# Reshaping a minibinder for a DNA methyltransferase

The target was a class I SAM-dependent DNA methyltransferase from Nocardiopsis kunsanensis, or possibly one domain of it.

Target sequence: MGEPRQILDHVYALKGPAEAESTYDEWAGTYDHDTTEGLGYIAPQRAAERLSRLLPDRPRAEVLDAGCGTGLVGQALAGHGFEVVDGLDLSQAMLDIARDKGVYRGLDKADMTRSLAAEDDSYDAVICVGTLTEGHVGPEAIDELVRVARPGAPWS

Starting minibinder, 68 residues: MRLRVRAELEREPGGHLFLELERSDGASFVLAADDAPPYVPPDGEYDLDEVRELIRQIEEAAREARRR

In silico complex, binder last:
Amino acid sequence: MGEPRQILDHVYALKGPAEAESTYDEWAGTYDHDTTEGLGYIAPQRAAERLSRLLPDRPRAEVLDAGCGTGLVGQALAGHGFEVVDGLDLSQAMLDIARDKGVYRGLDKADMTRSLAAEDDSYDAVICVGTLTEGHVGPEAIDELVRVARPGAPWS
Amino acid sequence: MRLRVRAELEREPGGHLFLELERSDGASFVLAADDAPPYVPPDGEYDLDEVRELIRQIEEAAREARRR
């Protein structure tokens, strides 16, 4: 196995969904080990923690994990009591590993540089970790994430 | 559309910028960016165009940091 940082540098150099999909498909088998134990990557756990503070005691809140990868965020969300989490990722191999974690209601392959298949107003919350700065999902993705989030209680 | 934004930079381990967004009608979002820039955007209310520009700036800063 090469250095985890070298793998991450390669991912950041990718130019578009096809190269990204192929690279993540190859990385899926060692991803959890390389990112958590190799790089000390805690963003999934910290992001899930933050969502749990925004939505305290909401086990049935419907959450979208956009760019879910192997499901580290979904696993952390389940640990905080979220029972309804769907995941989207470009890589089927990543999704297969995420499915094995047993924490997602649904998992679908999606290219987040394009319109998402999810309908307007489908989720109470959206979480997106790491994907926006990898160079293959840009700021325009926020429009789709906002579109699929449903209205809730007004600010209090 | 208005979004209330709270940003927090966590330097360790690995440097991550967390954006907590709340849409005025109640939807919640948590976004995390790796290789965060050296700045934290001010907390406040942003429209959607402003949030897109914020994300673009974060993405550009991350790319610049990786180039060295």
């Amino acid at each position: 196995m090469g250095e985890p940082r070298q793998i991450l540098d390669h991912v950041y150099a990718l130019k578009g969904p096809a190269e990204a999909e192929s690279t993540y498909d190859e990385w899926a088998g060692t991803y959890d080990h390389d990112t958590t134990e190799g790089l000390g990557y805690i963003a999934p756990q910290r992001a899930a923690e933050r969502l749990s503070r925004l939505l305290p005691d909401r086990p049935r809140a419907e959450v979208l994990d956009a760019g879910c990868g192997t499901g580290l965020v979904g696993q952390a969300l389940a640990g905080h009591g979220f029972e309804v989490v769907d995941g989207l990722d470009l890589s089927q191999a990543m999704l297969d590993i995420a499915r094995d974690k047993g924490v997602y209601r649904g998992l679908d392959k999606a290219d987040m540089t394009r319109s998402l298949a999810a309908e307007d107003d489908s989720y109470d919350a959206v979480i997106c970790v790491g994907t926006l700065t990898e160079g293959h999902v840009g700021p325009e993705a926020i429009d789709e994430l906002v579109r699929v989030a449903r209205p809730g209680a007004p600010w209090s | 559309m208005r979004l209330r934004v709270r940003a927090e930079l966590e330097r360790e381990p690995g440097g991550h910028l967390f954006l907590e967004l709340e849409r005025s009608d109640g939807a919640s979002f948590v976004l995390a960016a790796d290789d965060a820039p050296p700045y934290v955007p001010p907390d406040g209310e942003y429209d959607l165009d402003e949030v897109r520009e914020l994300i673009r700036q974060i993405e550009e800063a991350a790319r610049e940091a990786r180039r060295r």

The binder's third strand paired with the target backbone from D124 to G130. Its sheet faced the target helix bearing R46 and R50, its helix lay against target P139 and I142, and a loop met the target's tail, P151 to W155.

All structures here were computed rather than measured, and every effect on binding was a judgment drawn from a prediction model's scoring of the interface. Each candidate was made from, and compared with, the best design so far, called the reference. Swaps always name binder residues.

## The pairing strand and the binder helix

Candidate 1 combined A32V and E59Q. Binder A32 had paired with target C128 and G130 and touched V129, while E59, in the helix, had only grazed the target between L132 and P139. The pair was computed to be favorable and became the reference. V32 kept alanine's contacts, and Q59 hydrogen-bonded to the backbone of target L132 and V137. An amide can donate hydrogen bonds where a carboxylate cannot, which may have helped, although neither swap was isolated.

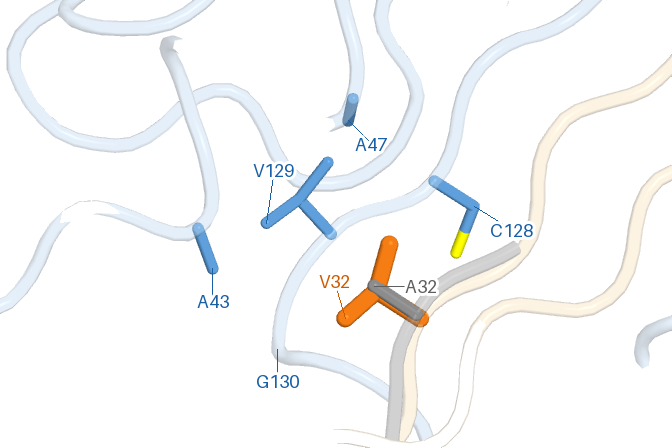
A32V beside target C128, V129 and G130, with the old side chain gray, the new one orange and target residues blue. In every panel, a dashed line is a polar contact in that particular model; the text goes by what most predictions agree on, which may be fewer bonds.

Candidate 2 carried L31D and I55V. Strand residue L31 had lightly brushed target C128, L132, I142 and L145; helix residue I55 had rested against target P139 and I142. The candidate was inferior by the score. V55 kept those partners, but the pose shifted and D31 formed a salt bridge with target R50. A charge probably suited leucine's nonpolar surroundings poorly.

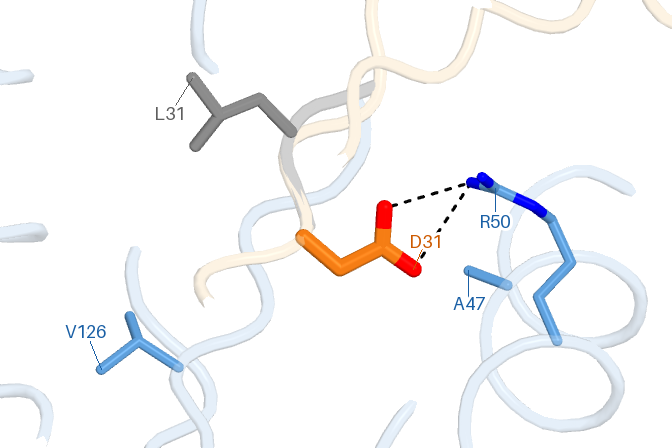
L31D with target A47, R50 and V126, the old binder laid onto the new pose.

Candidate 3 changed the same lightly engaged leucine alone, as L31A. This was predicted to weaken binding. Alanine only grazed target C128, suggesting that leucine's bulk had usefully filled nonpolar space.

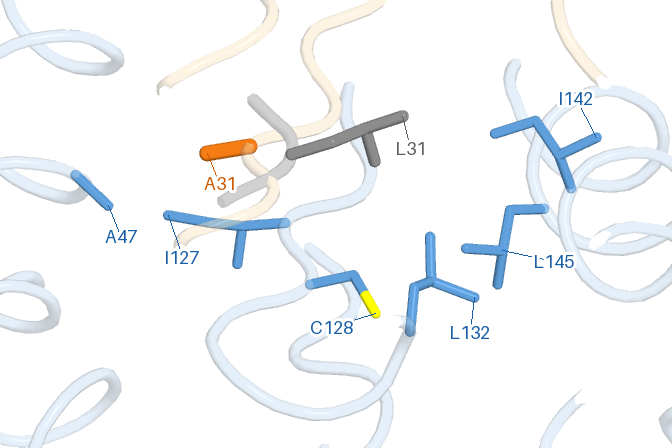
L31A among target C128, L132, I142 and L145.

Candidate 4, R56E, reversed the charge of a helix residue lying against target P139. It scored about level, and the reference stayed. Glutamate also touched P139, so that contact apparently did not depend on charge.

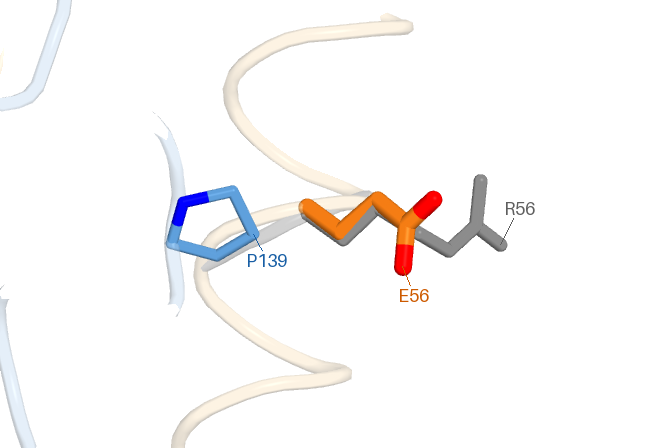
R56E beside target P139.

## The sheet face and its flanking loops

Candidate 5 joined M1Q with V30T. Binder M1 had touched target V146, and V30, in the pairing strand, had nestled among target A47, R50, L51 and I127. The design was less likely to bind, by the model. Q1 found no steady partner; T30 preserved the backbone pairing but otherwise held only I127. A hydroxyl may have been unwelcome in this largely nonpolar pocket, though either swap could have been responsible.

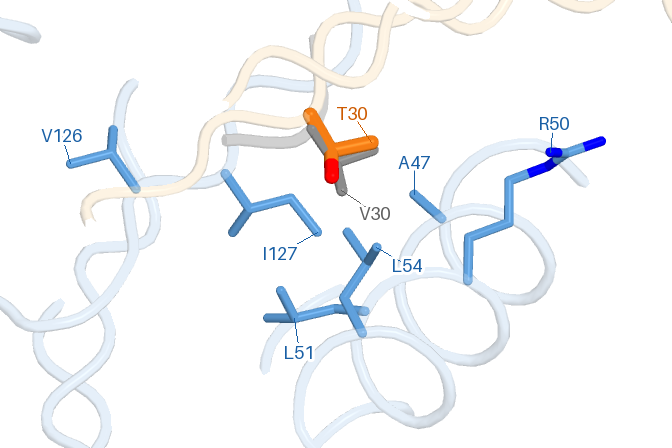
V30T among target A47, R50, L51 and I127.

Candidate 6 was F18D, in the second strand, where the ring had covered target R46, A47 and R50. The swap was computed to be unfavorable. Aspartate reached only R50, forming a salt bridge that seemingly could not replace the ring's broad coverage.

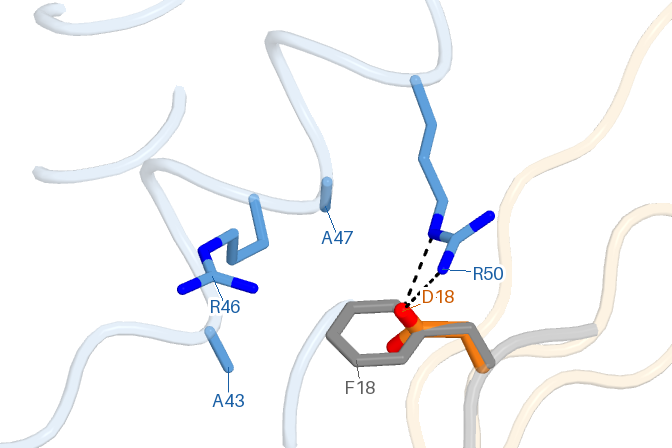
F18D facing target A43, R46, A47 and R50.

Candidate 7 introduced L9Y in the first strand and E12M in the following loop. Neither old residue had steadily touched the target. The candidate was superior by the score, and both swaps were carried forward. M12 met target I42 as binder P13 lost it, while Y9 made no steady contact. These contacts did not clearly explain the gain.

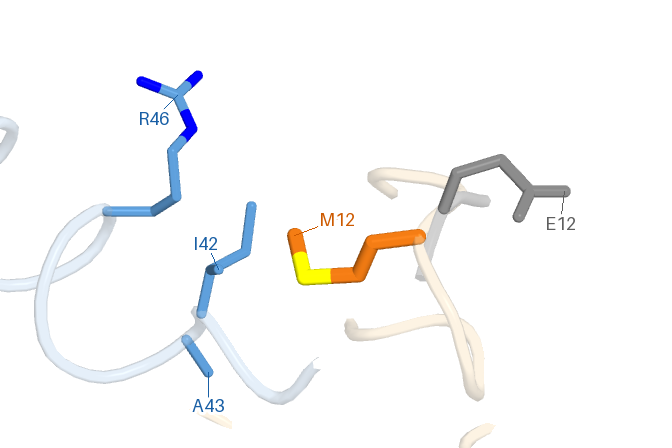
E12M near target I42, A43 and R46.

Candidate 8 paired E10R with Q59E. Binder E10 had formed salt bridges with target R46 and R50, and Q59 had bonded to the backbone of target L132 and V137. Together the swaps were predicted to weaken binding. R10 put positive charge beside both arginines, and E59 lost the hydrogen bonds. Either change plausibly carried a cost.

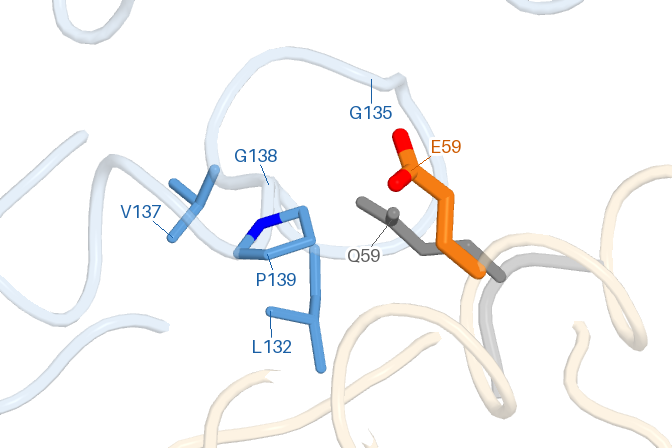
Q59E beside target L132, V137 and P139.

Candidate 9, D34F, replaced a third-strand residue that had touched and hydrogen-bonded to target Y41. It was computed to be roughly neutral and was not kept. The ring contacted target Y41, A43, V129 and G130, perhaps trading the hydrogen bond for packing of similar worth.

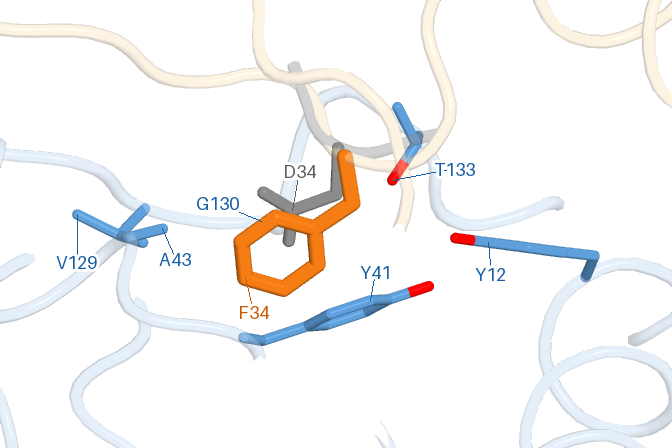
D34F among target Y41, A43, V129 and G130.

## Around target V146 and I42

Candidate 10 made F18W and R23K in the second strand. F18 had covered target A43, R46, A47 and R50; R23 had hydrogen-bonded to target V146, A149 and W155. The result was inferior by the score. W18 lost A43, while K23 gained a salt bridge with target D121 but lost the backbone bond to W155. Either substitute may have disturbed the fit despite its similar chemistry.

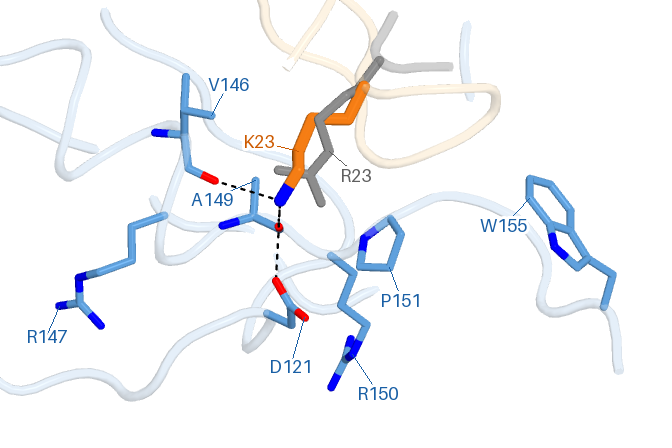
R23K with target D121, V146, A149 and W155.

Candidate 11, F29Y, added a hydroxyl to a pairing-strand ring that had lain against target V126, V146 and A149. The swap was predicted to strengthen binding and entered the reference. Tyrosine retained those partners, reached target L145 and hydrogen-bonded to its backbone. The likely benefit was a polar anchor gained without sacrificing aromatic packing.

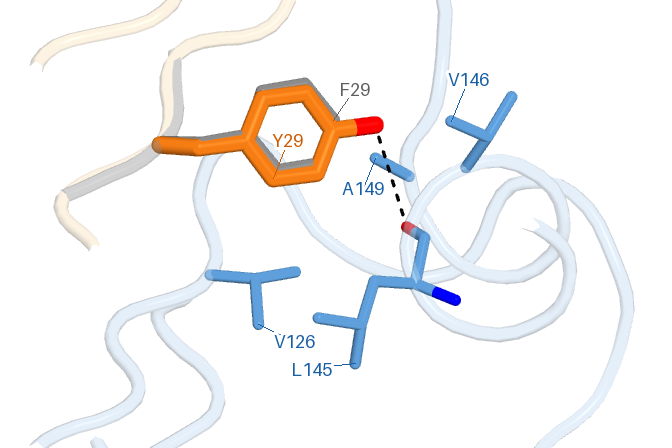
F29Y among target V126, L145, V146 and A149.

Candidate 12 was the reversal M12E, where methionine now only skimmed target I42. Predicted binding was essentially unchanged, and M12 stayed. Glutamate skimmed I42 too, and binder P13 regained it. Methionine thus seemed dispensable, hinting that L9Y had contributed to the earlier gain.

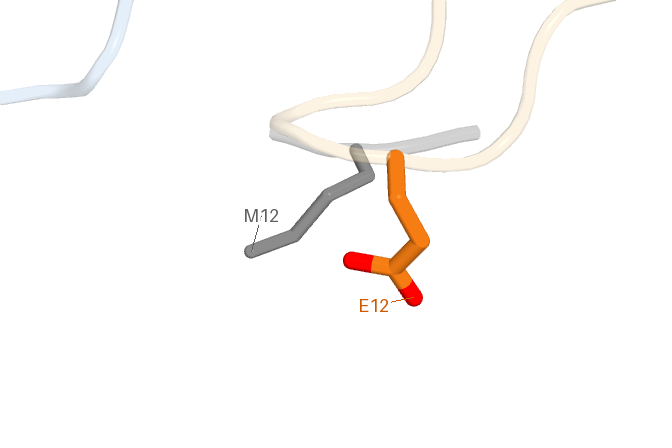
M12E, with no target residue close enough to be drawn.

## The strand's entrance and the helix face

Candidate 13 combined S28R and I55L. Binder S28 had paired with the backbone of target D124 and V126, and I55 had touched target P139 and I142. The design was about as likely to bind, by the model, and was set aside. R28 kept the pairing and reached target L54 and L55, while binder L55 exchanged target I142 for L132. The added contacts apparently brought little net benefit.

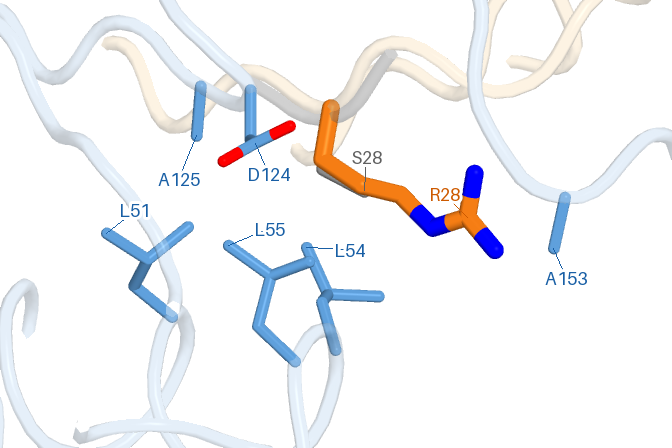
S28R near target L54, L55 and D124.

Candidate 14 coupled M12E with I55L, altering residues that had grazed target I42 and rested against target P139 and I142, respectively. It scored about even with the reference, which stood. Both new residues kept the old contacts, suggesting that either leucine or isoleucine suited this patch.

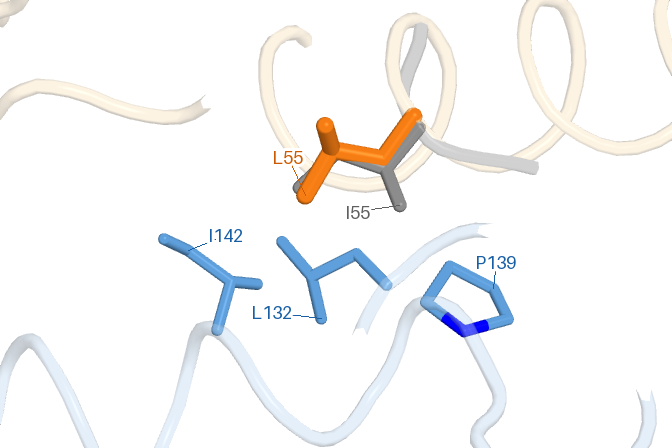
I55L beside target L132, P139 and I142.

Candidate 15 isolated S28R, where serine had contributed only backbone pairing. The effect was computed to be about neutral, so serine remained. Arginine again added contacts with target L54 and L55; this position probably worked mainly through its backbone.

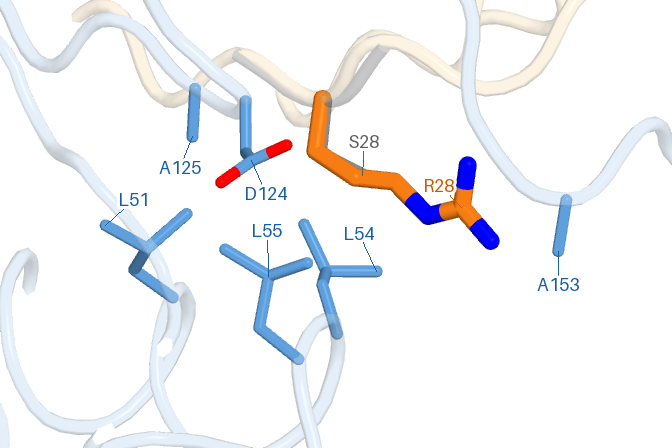
S28R with target L51, L54, L55 and D124.

Candidate 16 carried M1L and Q59Y. M1 had touched target V146, and Q59 had hydrogen-bonded to target L132 and V137. The combination was computed to be unfavorable. L1 still met V146, whereas Y59 lay against target L132, T133 and P139 without those bonds. Their loss was the likelier cause, though it was not isolated.

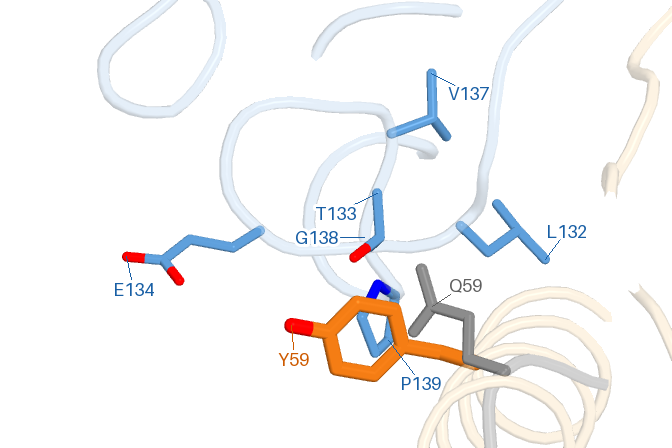
Q59Y among target L132, T133, V137 and P139.

## The target's tail

Candidate 17, D25K, altered a loop residue that had touched target P151 and shared a backbone hydrogen bond with G152. It was less likely to bind, by the model. Lysine met target W155 instead, and binder R23 and S24 lost their backbone bonds to that residue. Aspartate may have supported a loop shape that matched the tail.

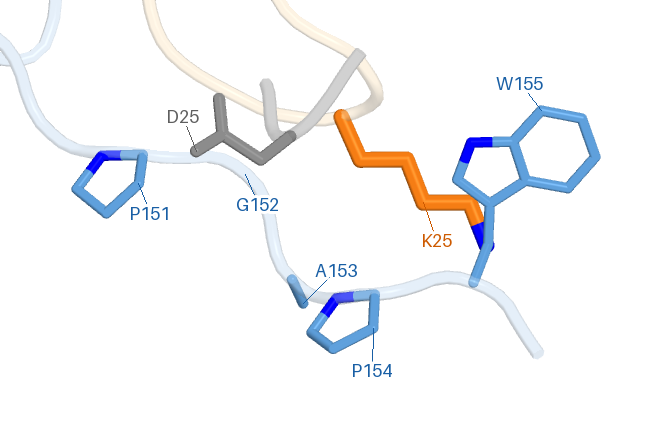
D25K beside target P151, G152 and W155.

## The whole interface

The best design was candidate 11, carrying L9Y, E12M, F29Y, A32V and E59Q. It was far superior to the start by the score, and its interface was predicted with confidence.

Final sequence: MRLRVRAEYERMPGGHLFLELERSDGASYVLVADDAPPYVPPDGEYDLDEVRELIRQIQEAAREARRR

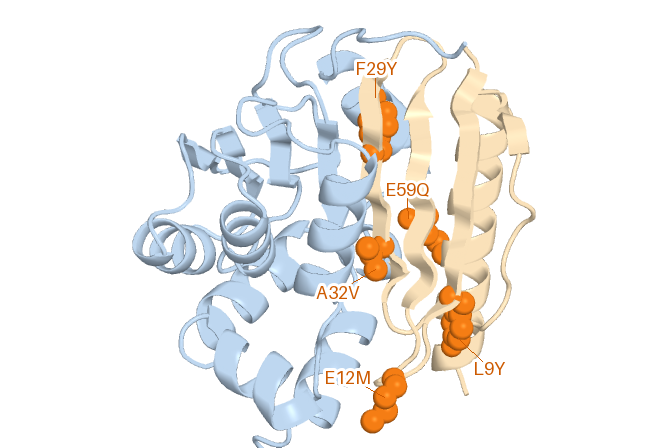
The final complex, with the target pale blue, the binder pale orange and side chains that differ from the start as orange spheres.

The predictions favored a binder strand paired along target D124 to G130, with nonpolar side chains at V30 and L31 and a tyrosine at position 29 bonding to the backbone of target L145. They also favored phenylalanine at binder position 18, acidic E10 opposite the target's arginines, D25 at the tail and the amide of Q59 beside exposed target backbone. Support for E10, V30 and Q59 came only from paired swaps.

Binder positions 12, 28, 34, 55 and 56 tolerated the alternatives tried. The predictions argued against shrinking L31, putting polar groups into nonpolar pockets without a partner, placing positive charge near target R46 and R50, and giving up hydrogen bonds to the target's tail or its L132 and V137 backbone.